# Editing a minibinder against tRNA-uridine aminocarboxypropyltransferase

The target is tRNA-uridine aminocarboxypropyltransferase from Piscirickettsiaceae.

Target sequence: MSRPVCPHCQRLQALCLCDALVSQSPEVRVLFLQHPLEQRHPKNTAWLTHLCLAGSRLEVGERFDPVTLQRWLCPAPGVQSVLLYPPDAAGGGPVWSGSENRQPHALSSLQLVVLDGTWKKTNRMIYQNPALQALPRYPLPEQGYSRYQIRQARQSHQRSTLEATVQALNALEQRPDGYADLLQVLEALQSQWQSHLPTSPAGRNPR

Starting binder sequence: QITKKELIEVKEKEEKVLYYNEKKKKQEVKEALVTQEVYDVIIGGKKYRLFIATFIDDNGKRVELKKQLIPIEVVKLLEQ

The two are predicted to dock like this:
Amino acid sequence: MSRPVCPHCQRLQALCLCDALVSQSPEVRVLFLQHPLEQRHPKNTAWLTHLCLAGSRLEVGERFDPVTLQRWLCPAPGVQSVLLYPPDAAGGGPVWSGSENRQPHALSSLQLVVLDGTWKKTNRMIYQNPALQALPRYPLPEQGYSRYQIRQARQSHQRSTLEATVQALNALEQRPDGYADLLQVLEALQSQWQSHLPTSPAGRNPR
Amino acid sequence: QITKKELIEVKEKEEKVLYYNEKKKKQEVKEALVTQEVYDVIIGGKKYRLFIATFIDDNGKRVELKKQLIPIEVVKLLEQ
């Protein structure tokens, strides 16, 4: 409470990004599950992405009450949740067959579940929540490689939560640039860091 | 098997449907009139809510989008 915080974007008032936010209404529902240690990270994109996506939900935790989590995963009758996560990671899981077979789906009956955290934190969230372990998984091309292969390739550019969500929504809704406006928020965040914030000299980004 | 089935609700709504276009050999999204039927059913002495959604495809055929059976206890939690 010692420094003022923007009540909407929840960043320090001096670092407010509300002017950069956009508003989009996805047909596919979005649930963000954010690791508690990511909540205050200054470069975290999950809350900002949530603010841009009307009807989305964001909840913070590592282990959730099973009844509560089930309510979030089935927010209305007929909604199928799919986890944005590699099928061969965190003990593995089923691939969402709707992305590969000819079964039709109403977009409003799909929910994309996005975990926000490092690889290690999200792995732990999956192991600690059986309902997450059981979800069918929706991989993206950049997330289609195993974690082992990515680590051996050394320098993979890890997608932010914002970027992963945009790519998944574009693919699921068959709109190649449908949610690209959210990338303006990421650009604004990156520009803010380049203009001299806590770990950098003024106007320069250290390596 | 179902030992009791009671229709609760029928709704129709225009929705965006992701489907496979056989001529283009790719998935597409289109606007379609979706019919949803809701039943209360008893199976093995237990109460469930059954949701069935269909739409009419490009060939005029009624196609099932979803058939879902939810325990009535879960339905009550969603309504609270």
């Amino acid at each position: 409470m010692s420094r003022p915080v923007c009540p909407h974007c929840q960043r320090l008032q001096a670092l407010c990004l509300c002017d950069a936010l956009v508003s989009q209404s996805p047909e596919v529902r979005v649930l963000f599950l954010q690791h508690p240690l990511e909540q205050r990270h200054p470069k975290n994109t999950a809350w900002l992405t949530h603010l841009c996506l009307a009807g989305s939900r964001l909840e913070v935790g590592e282990r959730f009450d099973p009844v509560t989590l089930q309510r979030w995963l089935c927010p209305a009758p007929g909604v199928q949740s799919v986890l944005l996560y590699p099928p061969d990671a965190a003990g593995g899981g089923p691939v969402w067959s709707g992305s590969e077979n000819r079964q039709p789906h109403a977009l409003s009956s799909l929910q994309l579940v996005v975990l926000d955290g490092t690889w290690k934190k999200t792995n732990r969230m999956i192991y600690q929540n059986p309902a997450l372990q059981a979800l069918p998984r929706y991989p993206l091309p950049e997330q289609g490689y195993s974690r082992y292969q990515i680590r051996q390739a050394r320098q993979s550019h890890q997608r932010s939560t914002l970027e992963a969500t945009v790519q998944a929504l574009n693919a699921l809704e068959q709109r190649p640039d449908g949610y690209a406006d959210l990338l303006q928020v990421l650009e604004a965040l990156q520009s803010q860091w380049q203009s001299h914030l806590p770990t950098s000299p003024a106007g320069r980004n250290p390596r | 098997q179902i030992t009791k089935k009671e229709l609760i609700e029928v709704k129709e709504k225009e929705e965006k449907v992701l489907y496979y276009n056989e001529k283009k050999k790719k998935q597409e999204v289109k606007e379609a009139l979706v019919t949803q039927e809701v039943y209360d059913v008893i199976i093995g002495g237990k109460k469930y809510r059954l949701f069935i959604a269909t739409f009419i495809d490009d060939n005029g055929k009624r196609v099932e989008l979803k058939k879902q059976l939810i325990p009535i206890e879960v339905v009550k939690l969603l309504e609270q």

All structures and binding outcomes here are computed predictions, not measurements.

## Step 1: Phe55Tyr

Predicted binding of the Phe55Tyr variant shows a gain over the starting design. On the binder's third strand, either ring rests against target Pro104, so that contact does not explain the gain. Elsewhere, binder Tyr20 shifts from target Arg102 to Asn101, which also gains a hydrogen bond with binder Gln27. This becomes the working design.

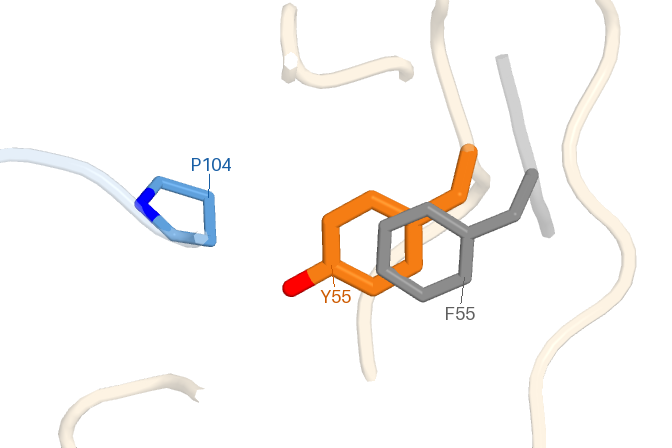
Phe55Tyr beside target Pro104, with the old side chain gray, the new one orange and the target blue. These views use one predicted model apiece and draw its polar contacts as dashes; a bond that most other predictions lack is treated as absent in the text.

## Step 2: Lys16Arg, Leu18His, Tyr20His

Together, Lys16Arg, Leu18His and Tyr20His greatly weaken predicted binding. All lie on the binder's first strand. Arg16 keeps the salt bridge to target Glu27 but brings its positive charge near target Arg175. His18 loses leucine's contact with target Gln174, and His20 trades target Asn101 for Arg102. Repulsion and poorer packing may both contribute. The edits are dropped.

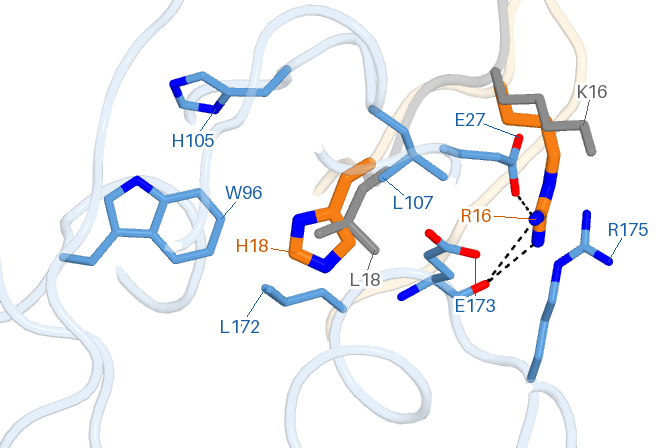
Lys16Arg and Leu18His near target Glu27, Trp96, His105 and Arg175.

## Step 3: Val17His, Lys66Glu, Leu77Gln

What Val17His, Lys66Glu and Leu77Gln do is sharply reduce predicted binding. No reliable bound arrangement emerges, so only the old contacts offer clues. Binder Lys66 lies against target Gly78, while binder Val17 and Leu77 only graze the target. The charge reversal or the loss of hydrophobic side chains could be responsible. None is kept.

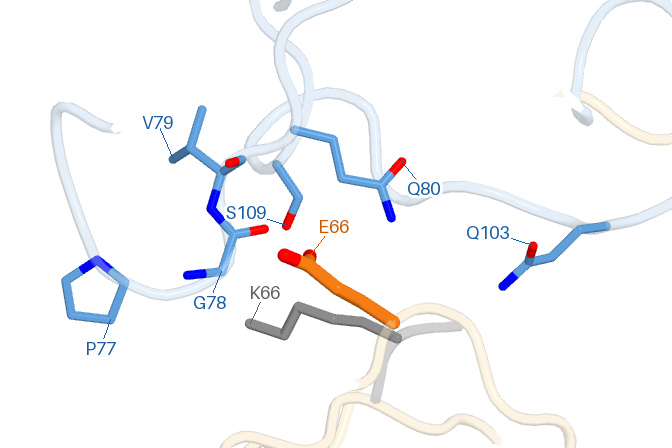
Lys66Glu near target Pro77, Gly78 and Gln80.

## Step 4: Lys16Tyr, Glu28Asn, Leu65Ser

With Lys16Tyr, Glu28Asn and Leu65Ser in place, modelled binding is far weaker than for the working design, which stands. The variant cannot be placed with confidence. Tyrosine lacks the charge that pairs with target Glu27, and serine is probably too small to cover target Pro104 and His105 as leucine does. Binder Glu28 has little contact to lose.

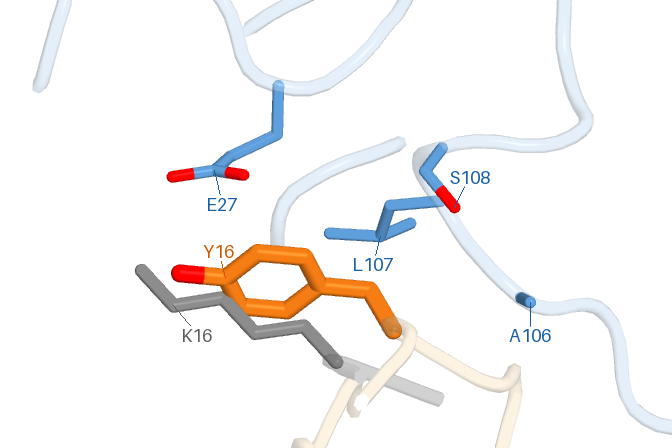
Lys16Tyr near target Glu27 and Leu107.

## Step 5: Glu15Phe, Tyr20Glu, Lys66Ser

The combination of Glu15Phe, Tyr20Glu and Lys66Ser is predicted to disfavor complex formation. Binder Phe15 exchanges a hydrogen bond to target Ser108 for contact with Ala106, and the binder's short Ser66 no longer reaches target Gly78. Binder Glu20 gains a salt bridge to target Arg102, apparently too little to compensate. The edits are discarded.

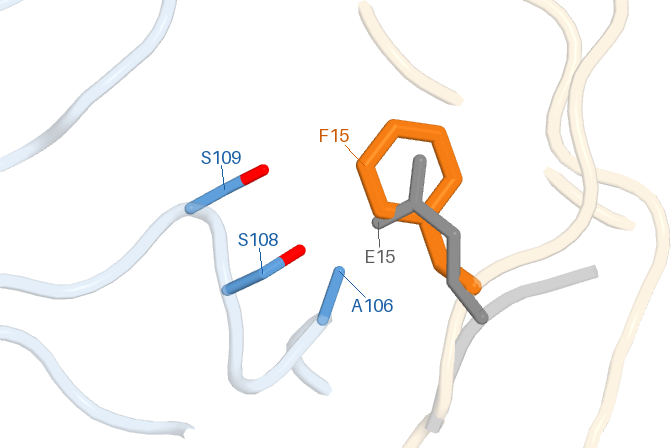
Glu15Phe near target Ala106 and Ser108.

## Step 6: Lys16Met, Val17Pro, Gln27Tyr

The binder is modified through Lys16Met, Val17Pro and Gln27Tyr, and its predicted affinity falls steeply. No dependable complex appears. Methionine cannot form the salt bridge to target Glu27, proline may distort the first strand where it pairs with the target backbone, and tyrosine may disrupt hydrogen bonds to target Gly98 and Asn101. The working design stays.

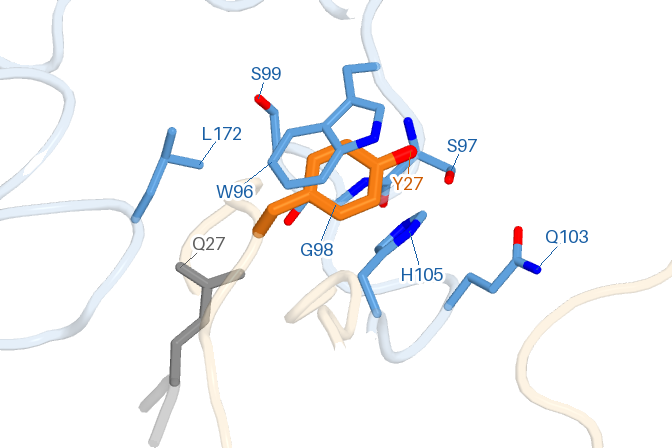
Gln27Tyr near target Trp96, Gly98 and Ser99.

## Step 7: Glu15Gln, Leu65Phe, Leu77Phe

For the Glu15Gln, Leu65Phe and Leu77Phe variant, the computed result is a loss relative to the working design. Binder Gln15 still hydrogen-bonds to target Ser108, Phe65 adds target Ala106 to its contacts, and Phe77 on the binder's helix meets target Val67 and Arg71. These contacts do not explain the loss, a reminder that touching more need not help. Nothing carries forward.

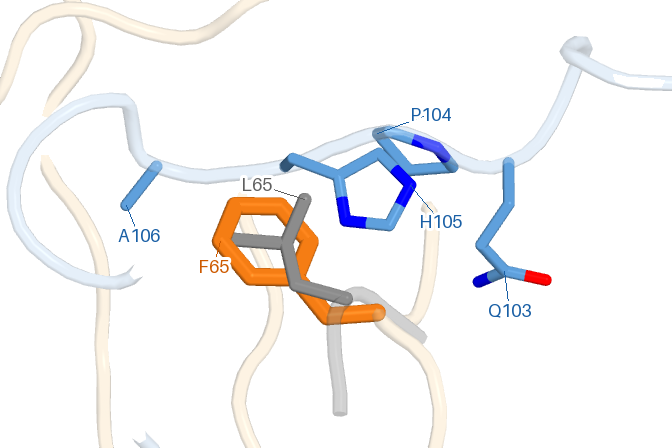
Leu65Phe near target Pro104, His105 and Ala106.

## Step 8: Glu15Pro, Gln27Asn, Leu65Glu

Glu15Pro, Gln27Asn and Leu65Glu severely weaken predicted binding. Binder Pro15 loses the hydrogen bond to target Ser108, and binder Asn27 loses those to target Gly98 and Asn101. Binder Glu65 gains one to the backbone of target Ala106 but leaves Pro104, whose nonpolar ring probably suits leucine better. All are set aside.

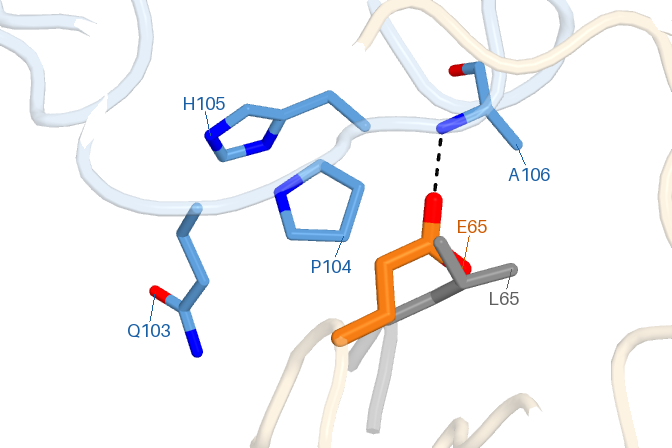
Leu65Glu near target Gln103, Pro104, His105 and Ala106.

## Step 9: Gln27Glu, Val41Ala, Ala53Phe

What Gln27Glu, Val41Ala and Ala53Phe do is boost predicted binding. On the binder's third strand, Phe53 reaches target Pro77 and Gly78, where alanine made no lasting contact. Proline and glycine offer a surface that an aromatic ring can lie against. The binder's own Glu27 hydrogen-bonds to target Ser99 and Gln174 in place of Gly98 and Asn101, while binder position 41 stays off the interface. The credit cannot be divided, and all three edits enter the working design.

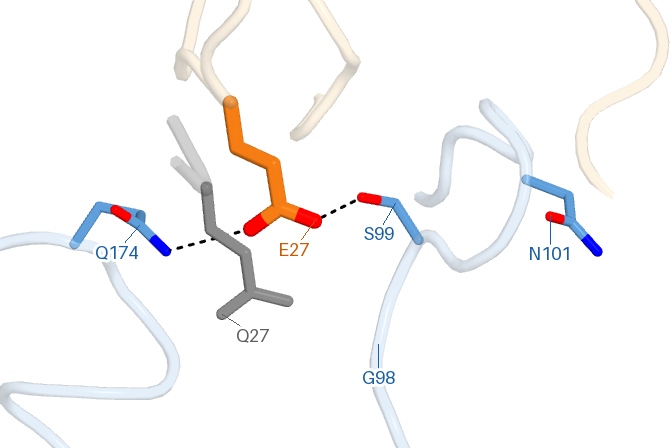
Gln27Glu near target Gly98, Ser99, Asn101 and Gln174.

## Step 10: Glu22His

With Glu22His in place, predicted binding is about the same as for the working design. This binder loop residue gives up a salt bridge with target Arg102 and now only brushes it, suggesting that the charge pair contributes little. The binder keeps Glu22.

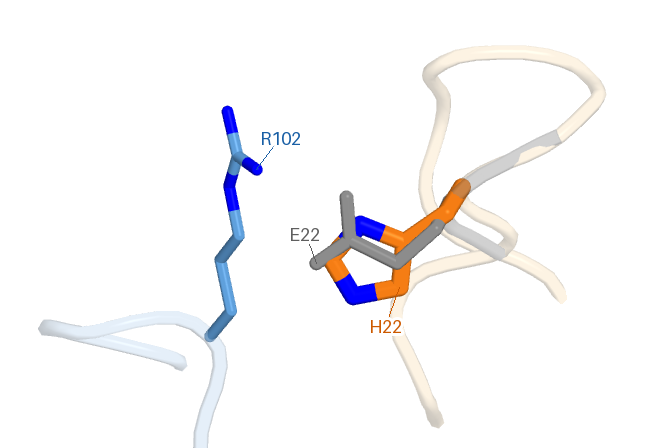
Glu22His beside target Arg102.

## Step 11: Tyr48His, Phe51Tyr, Gln80Leu

Tyr48His, Phe51Tyr and Gln80Leu are together expected to favor complex formation. At the binder's tip, Leu80 trades a backbone hydrogen bond to target Arg71 for packing against Cys74 and Ala76, natural partners for a hydrophobic side chain. Binder Glu79 now forms a salt bridge with target Arg71, and binder Leu77 meets target Val67.

Binder position 51 keeps its contact with target Pro77 and position 48 still has none. The tail therefore seems the likeliest source of the gain, though no edit is isolated. All three join the working design.

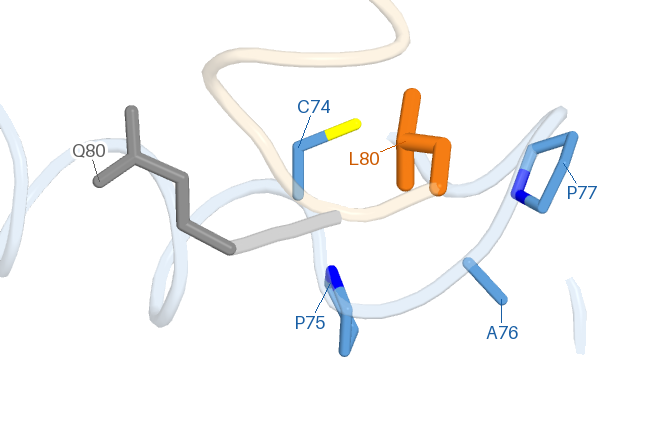
Gln80Leu near target Cys74 and Ala76.

## Step 12: Glu64Ile

The binder is modified through Glu64Ile, and its predicted affinity holds steady. This fourth-strand position hydrogen-bonds to target Gln103 through its backbone both before and after, which probably explains the tolerance. The edit is not retained.

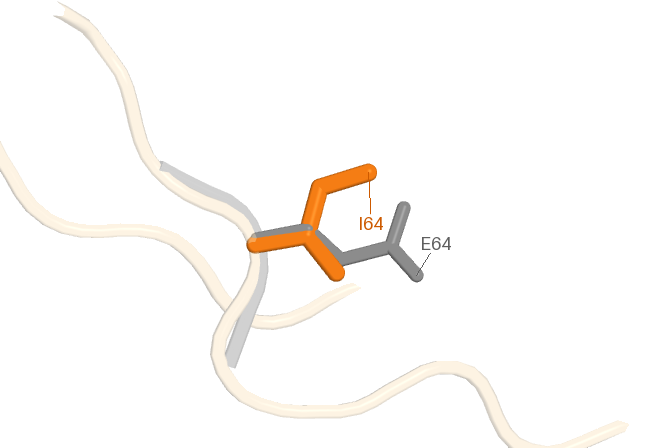
Glu64Ile, with no target residue close enough to draw.

## Step 13: Val17Thr, Tyr20Lys, Leu65Ile

Modelled binding of the Val17Thr, Tyr20Lys and Leu65Ile variant shows a large loss relative to the working design. Its placement is uncertain, so explanations are tentative. Lysine replaces a ring lying against target Arg102 with a like charge, and isoleucine's branching may fit target Pro104 and His105 poorly. Threonine adds polarity at a marginal contact. The edits are dropped.

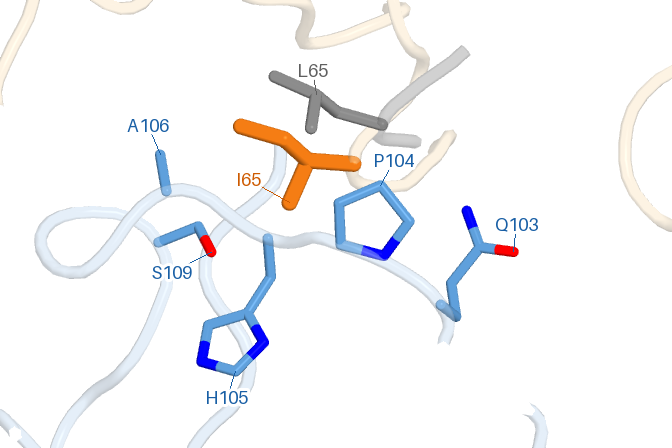
Leu65Ile near target Pro104 and His105.

## Step 14: Leu65Glu, Lys66Pro, Glu79Met

Leu65Glu, Lys66Pro and Glu79Met drastically weaken predicted binding, leaving no trustworthy complex. Glutamate would put charge against target Pro104, proline could kink the binder's fourth strand beside target Gly78, and methionine cannot keep the salt bridge to target Arg71. The working design is unchanged.

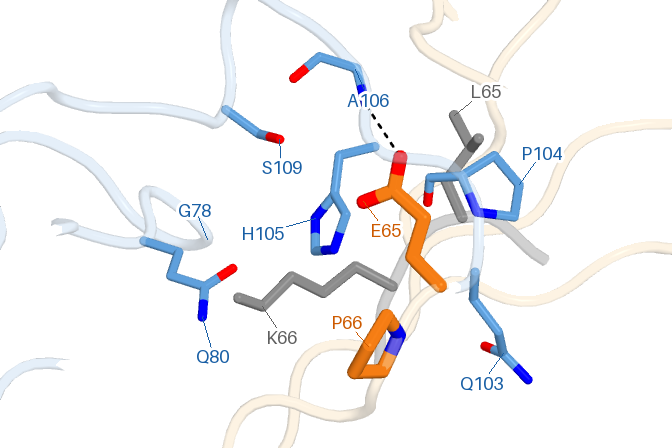
Leu65Glu and Lys66Pro near target Gly78, Pro104 and His105.

## Step 15: Phe53Tyr, Leu65Phe, Gln68Phe

What Phe53Tyr, Leu65Phe and Gln68Phe do is greatly reduce expected binding. The binder finds no convincing position. Phenylalanine cannot reproduce the hydrogen bond from binder Gln68 to the backbone of target Gly78, and three enlarged side chains may crowd the target loops around Pro77 and Pro104. None is adopted.

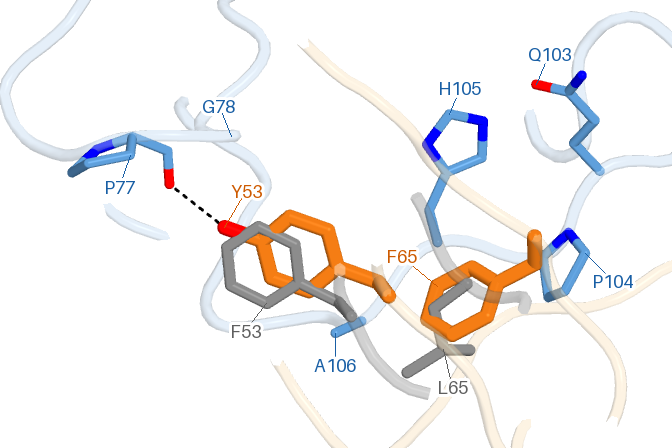
Leu65Phe and Phe53Tyr near target Pro77, Gly78, Pro104 and His105.

## Step 16: Leu65His

With Leu65His alone in place, predicted binding is weaker than for the working design. Histidine still touches target Pro104 and His105 and adds a backbone hydrogen bond to target Gln103, but binder Leu18 loses contact with target Leu107. Leucine's particular nonpolar shape may matter, which would fit the losses in every variant with serine, glutamate, phenylalanine or isoleucine here. Leucine stays.

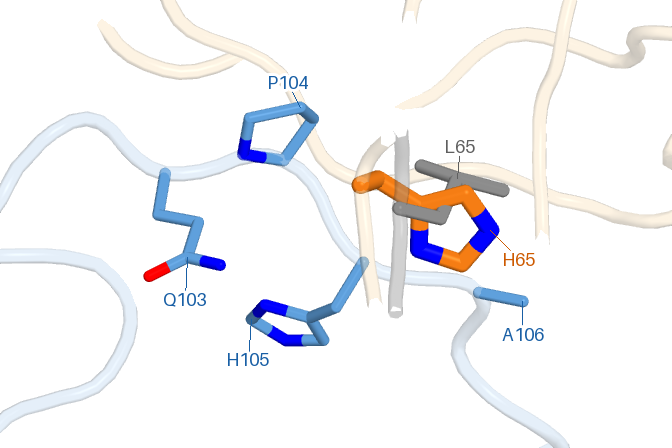
Leu65His near target Gln103, Pro104 and His105.

## Step 17: Glu79Phe

Glu79Phe is predicted to leave complex formation essentially unaffected. The salt bridge to target Arg71 disappears, and the new ring settles against target Ala76 and Pro77, while binder Leu80 loses target Cys74 and Ala76. The new packing seems only to offset what is lost. The binder keeps Glu79.

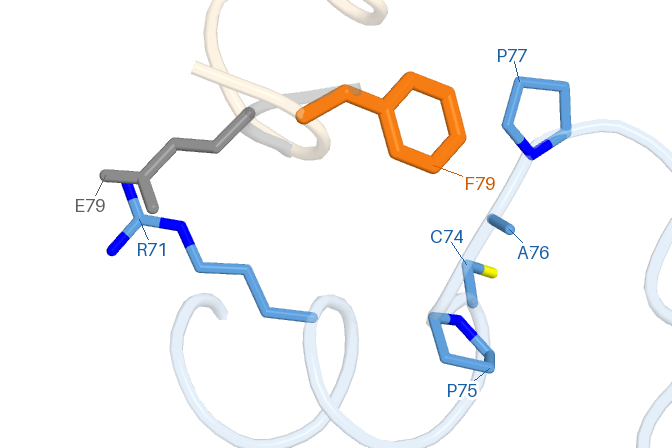
Glu79Phe near target Arg71, Ala76 and Pro77.

## The final design

The best design carries Gln27Glu, Val41Ala, Tyr48His, Phe51Tyr, Ala53Phe, Phe55Tyr and Gln80Leu. It is predicted to bind far better than the start, with a confidently modelled interface.

Final binder sequence: QITKKELIEVKEKEEKVLYYNEKKKKEEVKEALVTQEVYDAIIGGKKHRLYIFTYIDDNGKRVELKKQLIPIEVVKLLEL

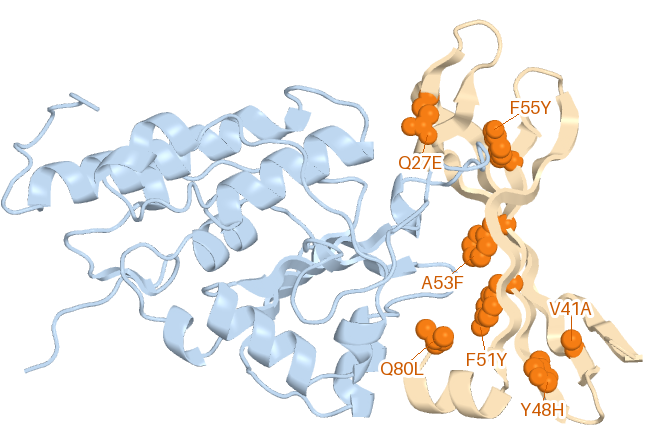
The final complex, with the target pale blue, the binder pale orange and the changed side chains as orange spheres.

## What this target wants from a binder

The predictions favor a first strand whose positions 16 and 18 pair backbone to backbone with target Leu107 and His105. Binder Lys16 supplies a positive charge for target Glu27, Leu18 supplies hydrophobic packing, and Tyr20 lays a ring against target Arg102. Hydrogen-bonding side chains at binder positions 15, 27 and 68 meet target Ser108, Gln174 and Gly78.

They also favor aromatic rings at binder positions 51, 53 and 55 over target Pro77, Gly78 and Pro104, leucine at 65 against target Pro104 and His105, and leucines at 77 and 80 reaching target Val67, Cys74 and Ala76. Binder positions 22, 64 and 79 each tolerate the one replacement tried alone.

The clearest change to avoid is replacing binder Leu65. On the weaker evidence of combined edits, the predictions also disfavor prolines in the binder's contacting strands and replacements of its Glu15, Lys16, Val17, Tyr20 or Lys66.